User: The target is a Nudix hydrolase domain-containing protein from Betaproteobacteria, and the binder is a 73-residue minibinder.

Target sequence: MREGVRVTEAAVLVPLVHHADAISVLLTQRTAHLADHAGQISFPGGRVESSDASREDTALRETEEELGLGRARVELLGRLPAYEIPSGFRITPVVGWIEPPFDLKPDPFEVEAVFEAPLAYFLNPANYQRREYRFRGRHRHYMAIPFEGRYIWGATAGMLYSLCRMLTD

Starting design: NFEDLEELKDILEIFQDHWDSVKSQIGDDEEEVRERFKKVMISFFMNILGVDEEEAKEIFEKYIKAFEERLKQ

Folding the sequences together gives this model.
């Protein structure tokens, strides 16, 4: 998996939206015409660029680019542990706090949909599935958490699980 | 070309998870469901295994006929 591979640094925003009676998580669905992430449920984010001053700046810049959400709307709360994926990315999750009202302008080239899901759903560890499978003689696994017909899996599910563990342990 | 029945079972269950999600989003247009499902699964293999698009397509083609037979059940 990591045989001499150069690690590509990335960051995402984990956006928590504070409504009067509940907190939700803001998630995106990627467009299906891009092969790398076709139809995946993900947090807004992307690669660290040399002009970024921090992982927080990366997360905020990518969120503004993808969703039109201005960085002044986001109160940063801290980071979750970095998540590494087999393709050689290391993703720093940055947790942000957002107060309605706000307007979004999703980039239709990259973002097919934006939706909110209850934080409480993701804080219940019973909702997660650890999918174990054998492939080419090796045991492998990934985390998944289905929500209302959407299949959230891989890095996104793993980072949500990390948040779950942080807030409920 | 199925070297391990457990591998086949596991991959078909993964196909099913993604199929159900795609069908939930698209509905009854079977052609559209199948086209999106193919793109989703190719992306899945690229992401989870770290393989390129050509190899991901080969993996998809290896299992898709068995999955289609399972859908008939």
């Amino acid at each position: 998996m990591r045989e001499g591979v150069r690690v590509t640094e990335a960051a995402v925003l984990v956006p928590l939206v504070h409504h009067a009676d509940a907190i939700s998580v803001l998630l995106t669905q990627r467009t299906a015409h891009l092969a790398d992430h076709a139809g995946q449920i993900s947090f807004p984010g992307g690669r660290v660029e040399s002009s970024d001053a921090s992982r927080e700046d990366t997360a905020l810049r990518e969120t503004e680019e993808e969703l039109g959400l201005g960085r002044a709307r986001v109160e940063l709360l801290g980071r979750l542990p970095a998540y590494e994926i087999p393709s050689g990315f290391r993703i720093t999750p940055v947790v942000g706090w957002i107060e309605p009202p706000f307007d979004l302008k999703p980039d239709p080239f990259e973002v097919e949909a934006v939706f909110e899901a209850p934080l409480a759903y993701f804080l219940n560890p019973a909702n997660y599935q650890r999918r174990e499978y054998r492939f080419r003689g090796r045991h492998r696994h990934y985390m998944a958490i289905p929500f209302e017909g959407r299949y959230i899996w891989g890095a996104t599910a793993g980072m949500l699980y990390s948040l779950c563990r942080m807030l409920t342990d | 070309n199925f070297e391990d029945l457990e591998e086949l079972k596991d991959i078909l269950e993964i196909f099913q998870d993604h199929w159900d999600s795609v069908k939930s989003q698209i509905g009854d247009d079977e052609e559209e469901v199948r086209e999106r499902f193919k793109k989703v699964m190719i992306s899945f293999f690229m992401n989870i295994l770290g393989v390129d698009e050509e190899e991901a397509k080969e993996i998809f083609e290896k299992y898709i006929k068995a999955f289609e037979e399972r859908l008939k059940q």

Both the structures and the binding effects are computed, the effects being predicted by scoring modelled interfaces, and none of it is measured.

The starting design is the baseline. One mutant carries E7N and H18F in helix 1 and R36S in helix 2. Binder Glu7 lies against the target's Arg134 and Phe135, and its side chain hydrogen-bonds to the backbone of Arg136. His18 sits on target Tyr151 and Trp153. Arg36 covers target Ala32 and forms a salt bridge with Glu112. How does it fare?

Model: It comes out far behind in the prediction, so the baseline stands. Asn7 keeps Arg134, now bonding to its backbone, but loses Phe135 and Arg136. Phe18 keeps both aromatic neighbours, and Ser36 holds nothing steadily. One likely factor is the missing negative charge at 7, beside the target's arginines, though the three edits can't be separated.

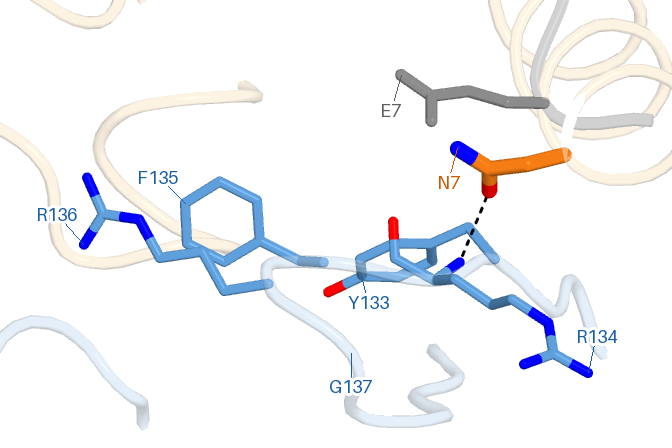
Close-up of E7N, with the old side chain in gray, the new one in orange and target residues, including Arg134, Phe135 and Arg136, in blue. Dashes in these pictures mark polar contacts in a single prediction; the text counts only contacts that most of the models share.

User: Next, D10M in helix 1 with L49H in helix 2. Binder Asp10 rests on the target's Tyr133, and its side chain bonds to the backbone of Arg134. Leu49 lies against target Phe135 and Arg140.

Model: This mutant is inferior by the score, and the baseline is unchanged. Met10 still rests on Tyr133 but has lost the bond to Arg134's backbone, which a Met side chain can't replace. His49 keeps its neighbours and adds a hydrogen bond to target Tyr133. The lost bond at 10 may outweigh that gain.

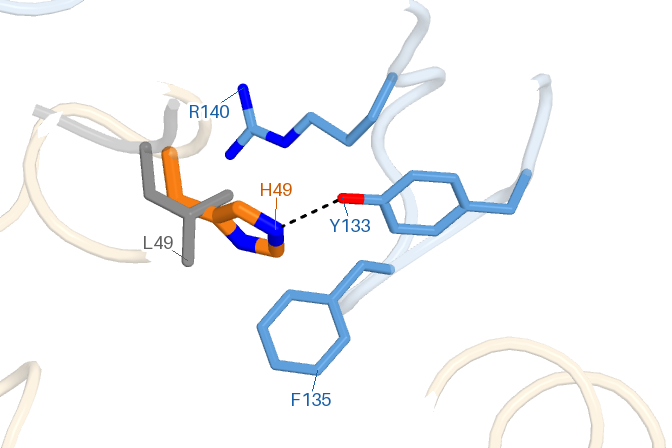
Close-up of L49H beside the target's Tyr133, Phe135 and Arg140.

User: What about F44Y and N47S, both in helix 2? Binder Phe44 sits against the target's Tyr142 and Trp153, and Asn47 also touches Trp153.

Model: Predicted affinity falls steeply, and the baseline stays. Tyr44 keeps both neighbours and even gains a hydrogen bond to target Tyr142. Ser47 makes only marginal contacts. Its shorter side chain probably gives up useful contact with Trp153, but F44Y may share the blame.

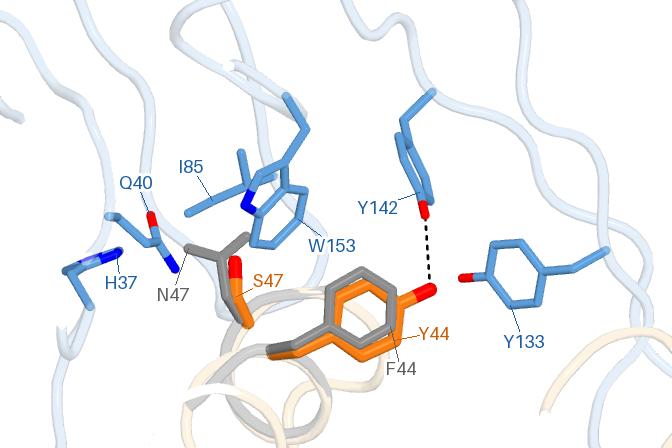
Close-up of F44Y and N47S near the target's Tyr142, Trp153, His37 and Gln40.

User: Now H18F in helix 1, with S43A and I48E in helix 2. Binder His18 faces the target's Tyr151 and Trp153. Ser43 bonds through its side chain to the backbone of target residues Ala35 to Ala38 and to Gln40. Ile48 lies against target Tyr142 and Trp153.

Model: The mutant is superior by the score and becomes the new baseline. Phe18 keeps both aromatic neighbours. Ala43 drops the hydrogen bonds and simply rests on Asp36. Glu48 keeps its two neighbours, while its backbone bonds to target Arg140. A nonpolar ring at 18 may suit its aromatic surroundings better than His, but the edits arrive together.

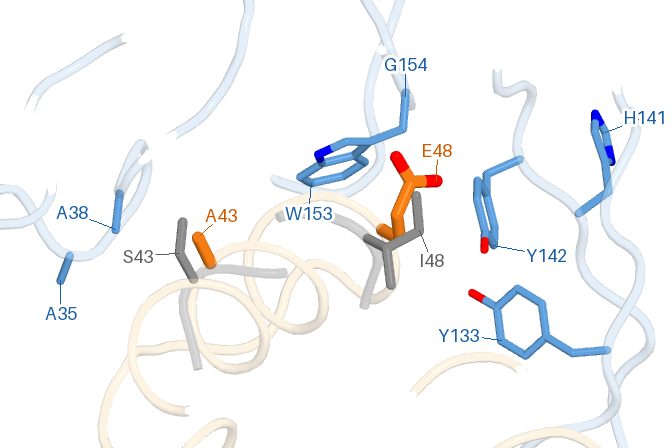
Close-up of S43A and I48E near the target's Ala35, Ala38, Tyr142 and Trp153.

User: On that baseline, F15M and D17P, both in helix 1. Binder Phe15 has no steady contact with the target, and Asp17 forms a salt bridge with target Arg131.

Model: It comes out ahead in the prediction, and both edits are carried forward. Met15 still has no steady contact. Pro17 gives up the salt bridge and lies against target Tyr151, while binder Ser21 gains a bond to the backbone of Gly149. Nonpolar contact with the tyrosine ring may more than repay the lost charge pair.

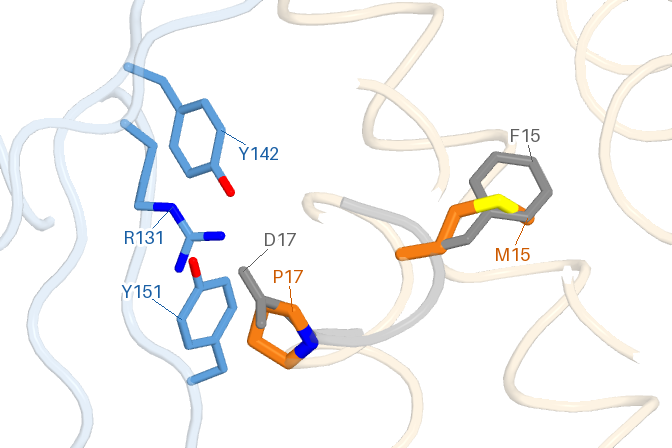
Close-up of F15M and D17P near the target's Arg131, Tyr142 and Tyr151.

User: Then I11M, F18H and A43S. Binder Ile11 lies on the target's Phe135, Phe18 on Tyr151 and Trp153, and Ala43 on Asp36.

Model: Predicted affinity falls, so the baseline holds. Met11 and His18 keep their neighbours. Ser43 bonds to the backbone of target Ala35 and Asp36 and to Gln40, yet these extra hydrogen bonds bring no overall gain. The contacts don't explain the drop.

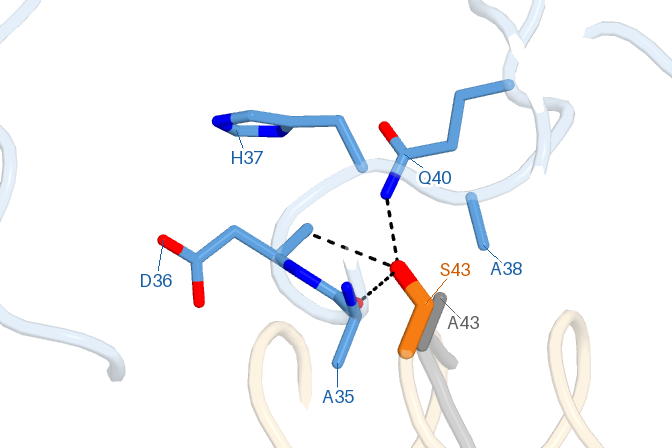
Close-up of A43S near the target's Ala35, Asp36, His37, Ala38 and Gln40.

User: Consider E6K, I11A and I14Q along helix 1. Binder Glu6 pairs with the target's Arg134 in a salt bridge, Ile11 covers Phe135, and Ile14 lies against Tyr133 and Tyr142.

Model: This mutant is far inferior by the score, and the baseline remains. The model gives no interface reliable enough to read new contacts from. Lys6 would put a positive charge where the acid faced an arginine, a plausible cause, though the other two edits also strip away nonpolar surface.

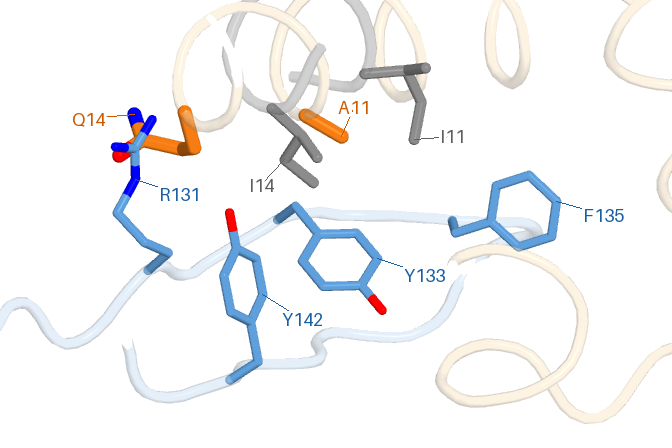
Close-up of I11A and I14Q laid onto the earlier design's pose, near the target's Arg131, Tyr133, Phe135 and Tyr142.

User: A milder pair: I11V and F18Y. Binder Ile11 rests on the target's Phe135, and Phe18 on Tyr151 and Trp153.

Model: It comes out far behind in the prediction, leaving the baseline in place. Both new residues keep the same neighbours, so the contacts don't account for so large a drop. Tyr18 does bring a polar hydroxyl with no recorded partner, which may cost something.

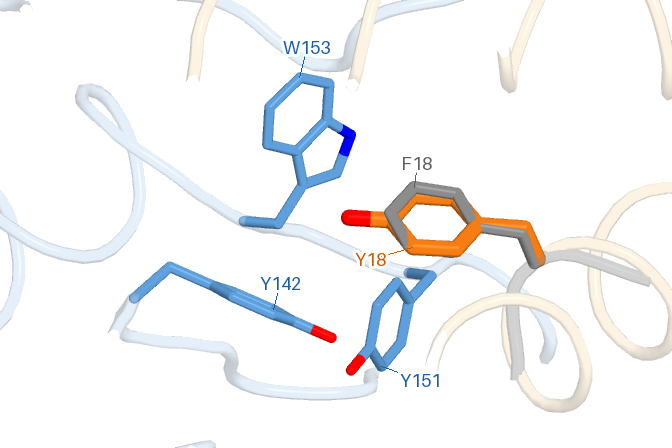
Close-up of F18Y near the target's Tyr142, Tyr151 and Trp153.

User: E7I, F44W and L49V? Binder Glu7 touches the target's Phe135 and bonds to the backbone of Arg136. Phe44 sits among Tyr133, Tyr142 and Trp153. Leu49 spans Tyr133, Phe135 and Arg140.

Model: Predicted affinity drops sharply, and the baseline is kept. Ile7 touches only Arg134, Trp44 keeps all three neighbours, and Val49 holds on to Phe135 alone. Losing the acid at 7, with its hydrogen bond, is a likely contributor.

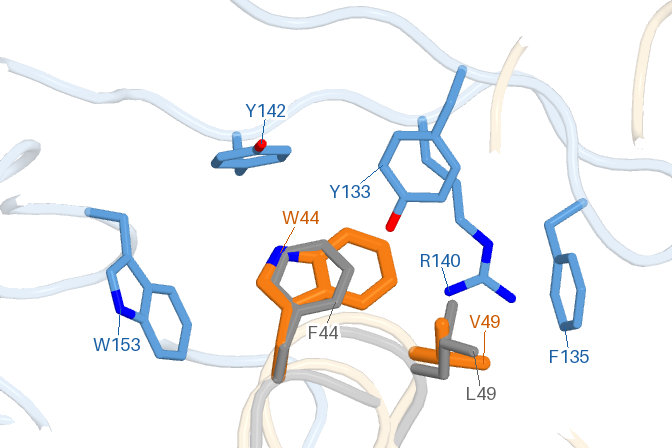
Close-up of F44W and L49V near the target's Tyr133, Phe135, Arg140, Tyr142 and Trp153.

User: Another set is E7V, R36A and L49F. Binder Glu7 and Leu49 have the contacts just described, and Arg36 covers the target's Ala32 and pairs with Glu112.

Model: The mutant scores far below the baseline, which stays. Val7 lies against Tyr133 and Phe135, and Ala36 has no steady contact. Phe49 keeps all of Leu49's neighbours, and its backbone bonds to Arg140. Elsewhere, binder Glu6 loses its salt bridge with target Arg134. Weaker charge pairing with the target's arginines may be part of the cause.

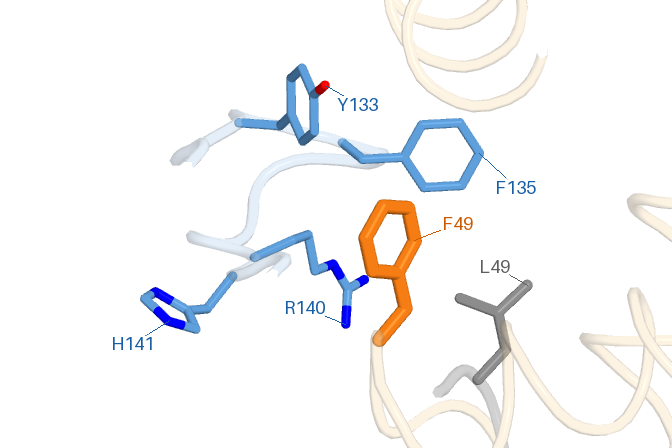
Close-up of L49F near the target's Tyr133, Phe135, Arg140 and His141.

User: How about E6D, R36E and L49V? Binder Glu6 pairs with the target's Arg134, Arg36 with Glu112, and Leu49 lies on Tyr133, Phe135 and Arg140.

Model: By the score it is level with the baseline, which is retained. Asp6 preserves the salt bridge with Arg134, as its matching charge would allow. Glu36 makes only marginal contacts, and Val49 keeps Phe135 alone. So the model tolerates losing the Arg36 pairing, at least in this company.

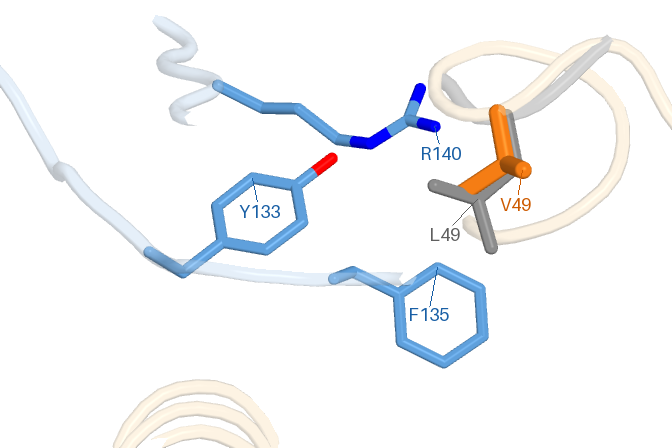
Close-up of L49V near the target's Tyr133, Phe135 and Arg140.

User: V40F and F44Y in helix 2, with I59V in helix 3. Binder Val40 only grazes the target's Ala38, Phe44 sits among Tyr133, Tyr142 and Trp153, and Ile59 lies on Phe135.

Model: It comes out far behind in the prediction, and the baseline stands. Phe40 leans on Ala38 and Gly39, and Val59 keeps Phe135. Tyr44 keeps Tyr142 and Trp153 but loses Tyr133. The more polar ring at 44 may fit this aromatic cluster less well, though the edits are not separated.

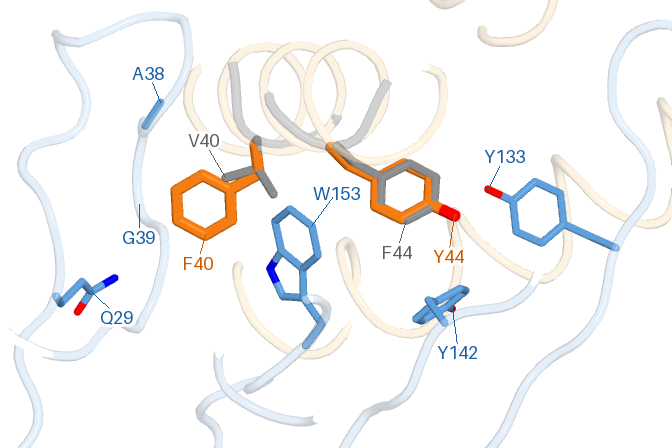
Close-up of V40F and F44Y near the target's Ala38, Gly39, Tyr133, Tyr142 and Trp153.

User: And E6W and F18Y, with G50L in the loop after helix 2? Binder Glu6 has its salt bridge with the target's Arg134, Phe18 rests on Tyr151 and Trp153, and Gly50 just grazes Pro86 and Ser87.

Model: Predicted affinity falls heavily, so nothing carries over. Trp6 still lies on Arg134 but can't form the salt bridge, a probable cost. Tyr18 keeps its neighbours, and Leu50 gains firmer contact with Pro86 and Ser87, which doesn't rescue the mutant.

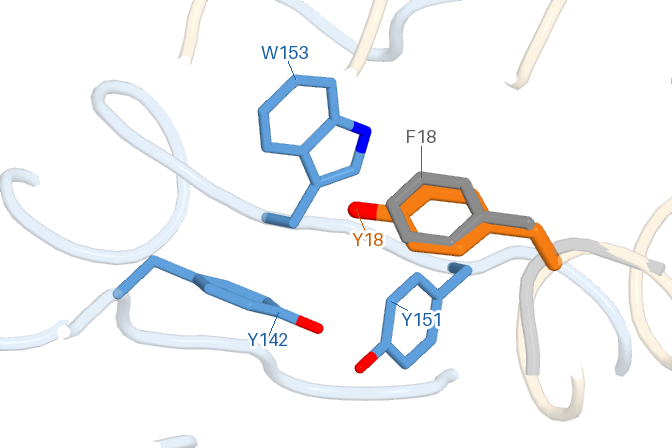
Close-up of F18Y near the target's Tyr142, Tyr151 and Trp153.

User: P17K, A43I and F44I? Binder Pro17 lies on the target's Tyr151, Ala43 on Asp36, and Phe44 among Tyr133, Tyr142 and Trp153.

Model: This one is far inferior by the score, and the baseline is unchanged. No dependable interface is modelled, so new contacts can't be read. Replacing Phe44 removes an aromatic ring from an aromatic cluster, which may matter, but no edit can be singled out.

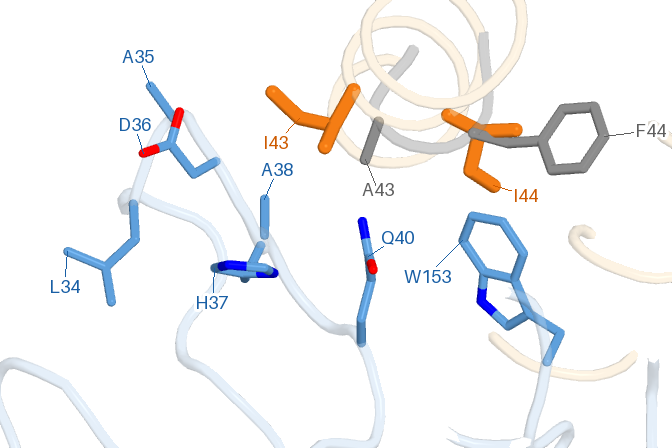
Close-up of A43I and F44I near the target's Ala35, Asp36, His37, Ala38 and Trp153.

User: I14E, E48P and L49E? Binder Ile14 rests on the target's Tyr133 and Tyr142. Glu48 touches Trp153, and its backbone bonds to Arg140. Leu49 covers Tyr133, Phe135 and Arg140.

Model: It comes out far behind in the prediction, and the baseline stays. Again the modelled interface is too uncertain to describe. Two nonpolar side chains that cover aromatic residues become charged, a likely problem, while the share due to Pro48 is unknown.

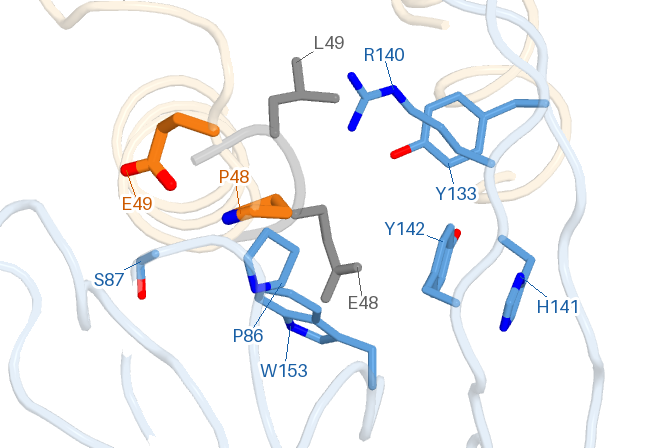
Close-up of E48P and L49E laid onto the earlier design's pose, near the target's Tyr133, Arg140, Tyr142 and Trp153.

User: L5P, D10S and N47Q? Binder Leu5 has no steady contact. Asp10 rests on the target's Tyr133, bonds to Arg134's backbone and pairs with its charge. Asn47 bonds to the backbone of Asp36 and touches Trp153.

Model: Predicted affinity rises, and the mutant becomes the baseline. Pro5 still touches nothing steadily. Ser10 gives up the salt bridge but keeps Tyr133 and the backbone bond, while binder Asp4 now pairs with Arg134. Gln47 keeps Asn47's contacts and adds hydrogen bonds to His37 and Gln40. Its longer side chain probably helps it reach them, though credit is shared.

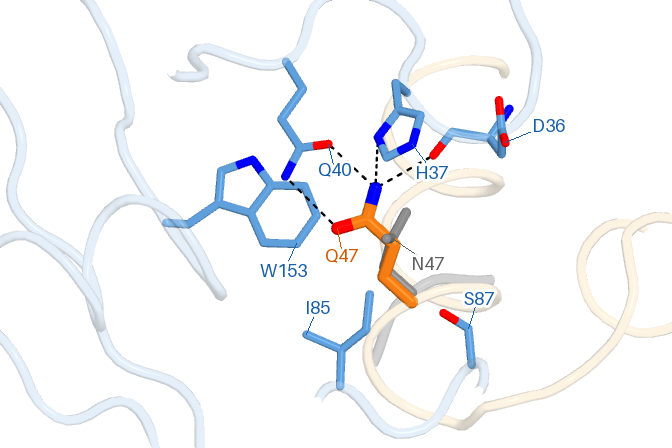
Close-up of N47Q near the target's Asp36, His37, Gln40 and Trp153.

User: Which design is best overall?

Model: That latest baseline, whose predicted affinity is far above the starting design's. It carries L5P, D10S, F15M, D17P, H18F, S43A, N47Q and I48E.

Final design: NFEDPEELKSILEIMQPFWDSVKSQIGDDEEEVRERFKKVMIAFFMQELGVDEEEAKEIFEKYIKAFEERLKQ

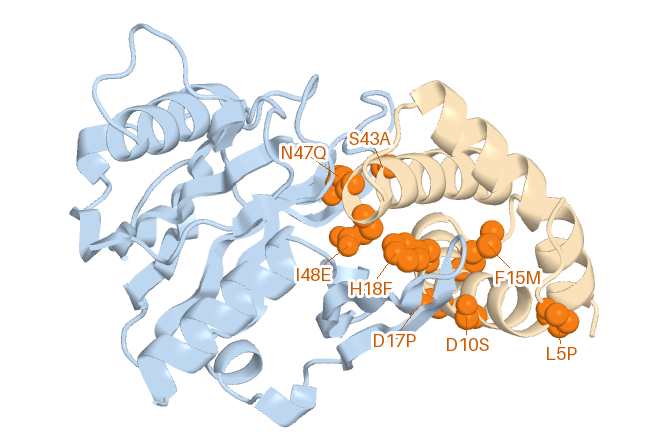
The whole final complex, with the target in pale blue, the binder in pale orange and the side chains that differ from the start as orange spheres.

User: What does this target want from a binder?

Model: The predictions favor a nonpolar, largely aromatic core edged with well-placed polar groups. Most edits were tested in groups, so these are leanings.

Phe44 is the clearest case: it sits among the target's Tyr133, Tyr142 and Trp153, and every mutant with Tyr, Trp or Ile there falls far behind. Phe also looks best at 18, against Tyr151 and Trp153, where neither Tyr nor a return to His does well. Keep Ile at 11 and 14, and avoid polar or charged replacements at 14. Position 49 wants a nonpolar side chain; Leu is the safe choice, and Val is tolerated in one combination.

Around the target's arginines, keep an acid at 6 and Glu at 7; a positive or uncharged side chain at 6, or an uncharged one at 7, appears only in mutants that fall far behind. Position 10 seems to need a side chain that can bond to Arg134's backbone, as Asp and Ser do and Met doesn't. Gln47 suits the polar edge near Asp36, His37 and Gln40, whereas Ser looks too short.

Small Ala43 and nonpolar Pro17 both belong to improved designs, so bulk at 43 and a positive charge at 17 are best avoided. Arg36's salt bridge with Glu112 looks helpful but not indispensable. More hydrogen bonds alone are no guide: several mutants gain them and still fall behind.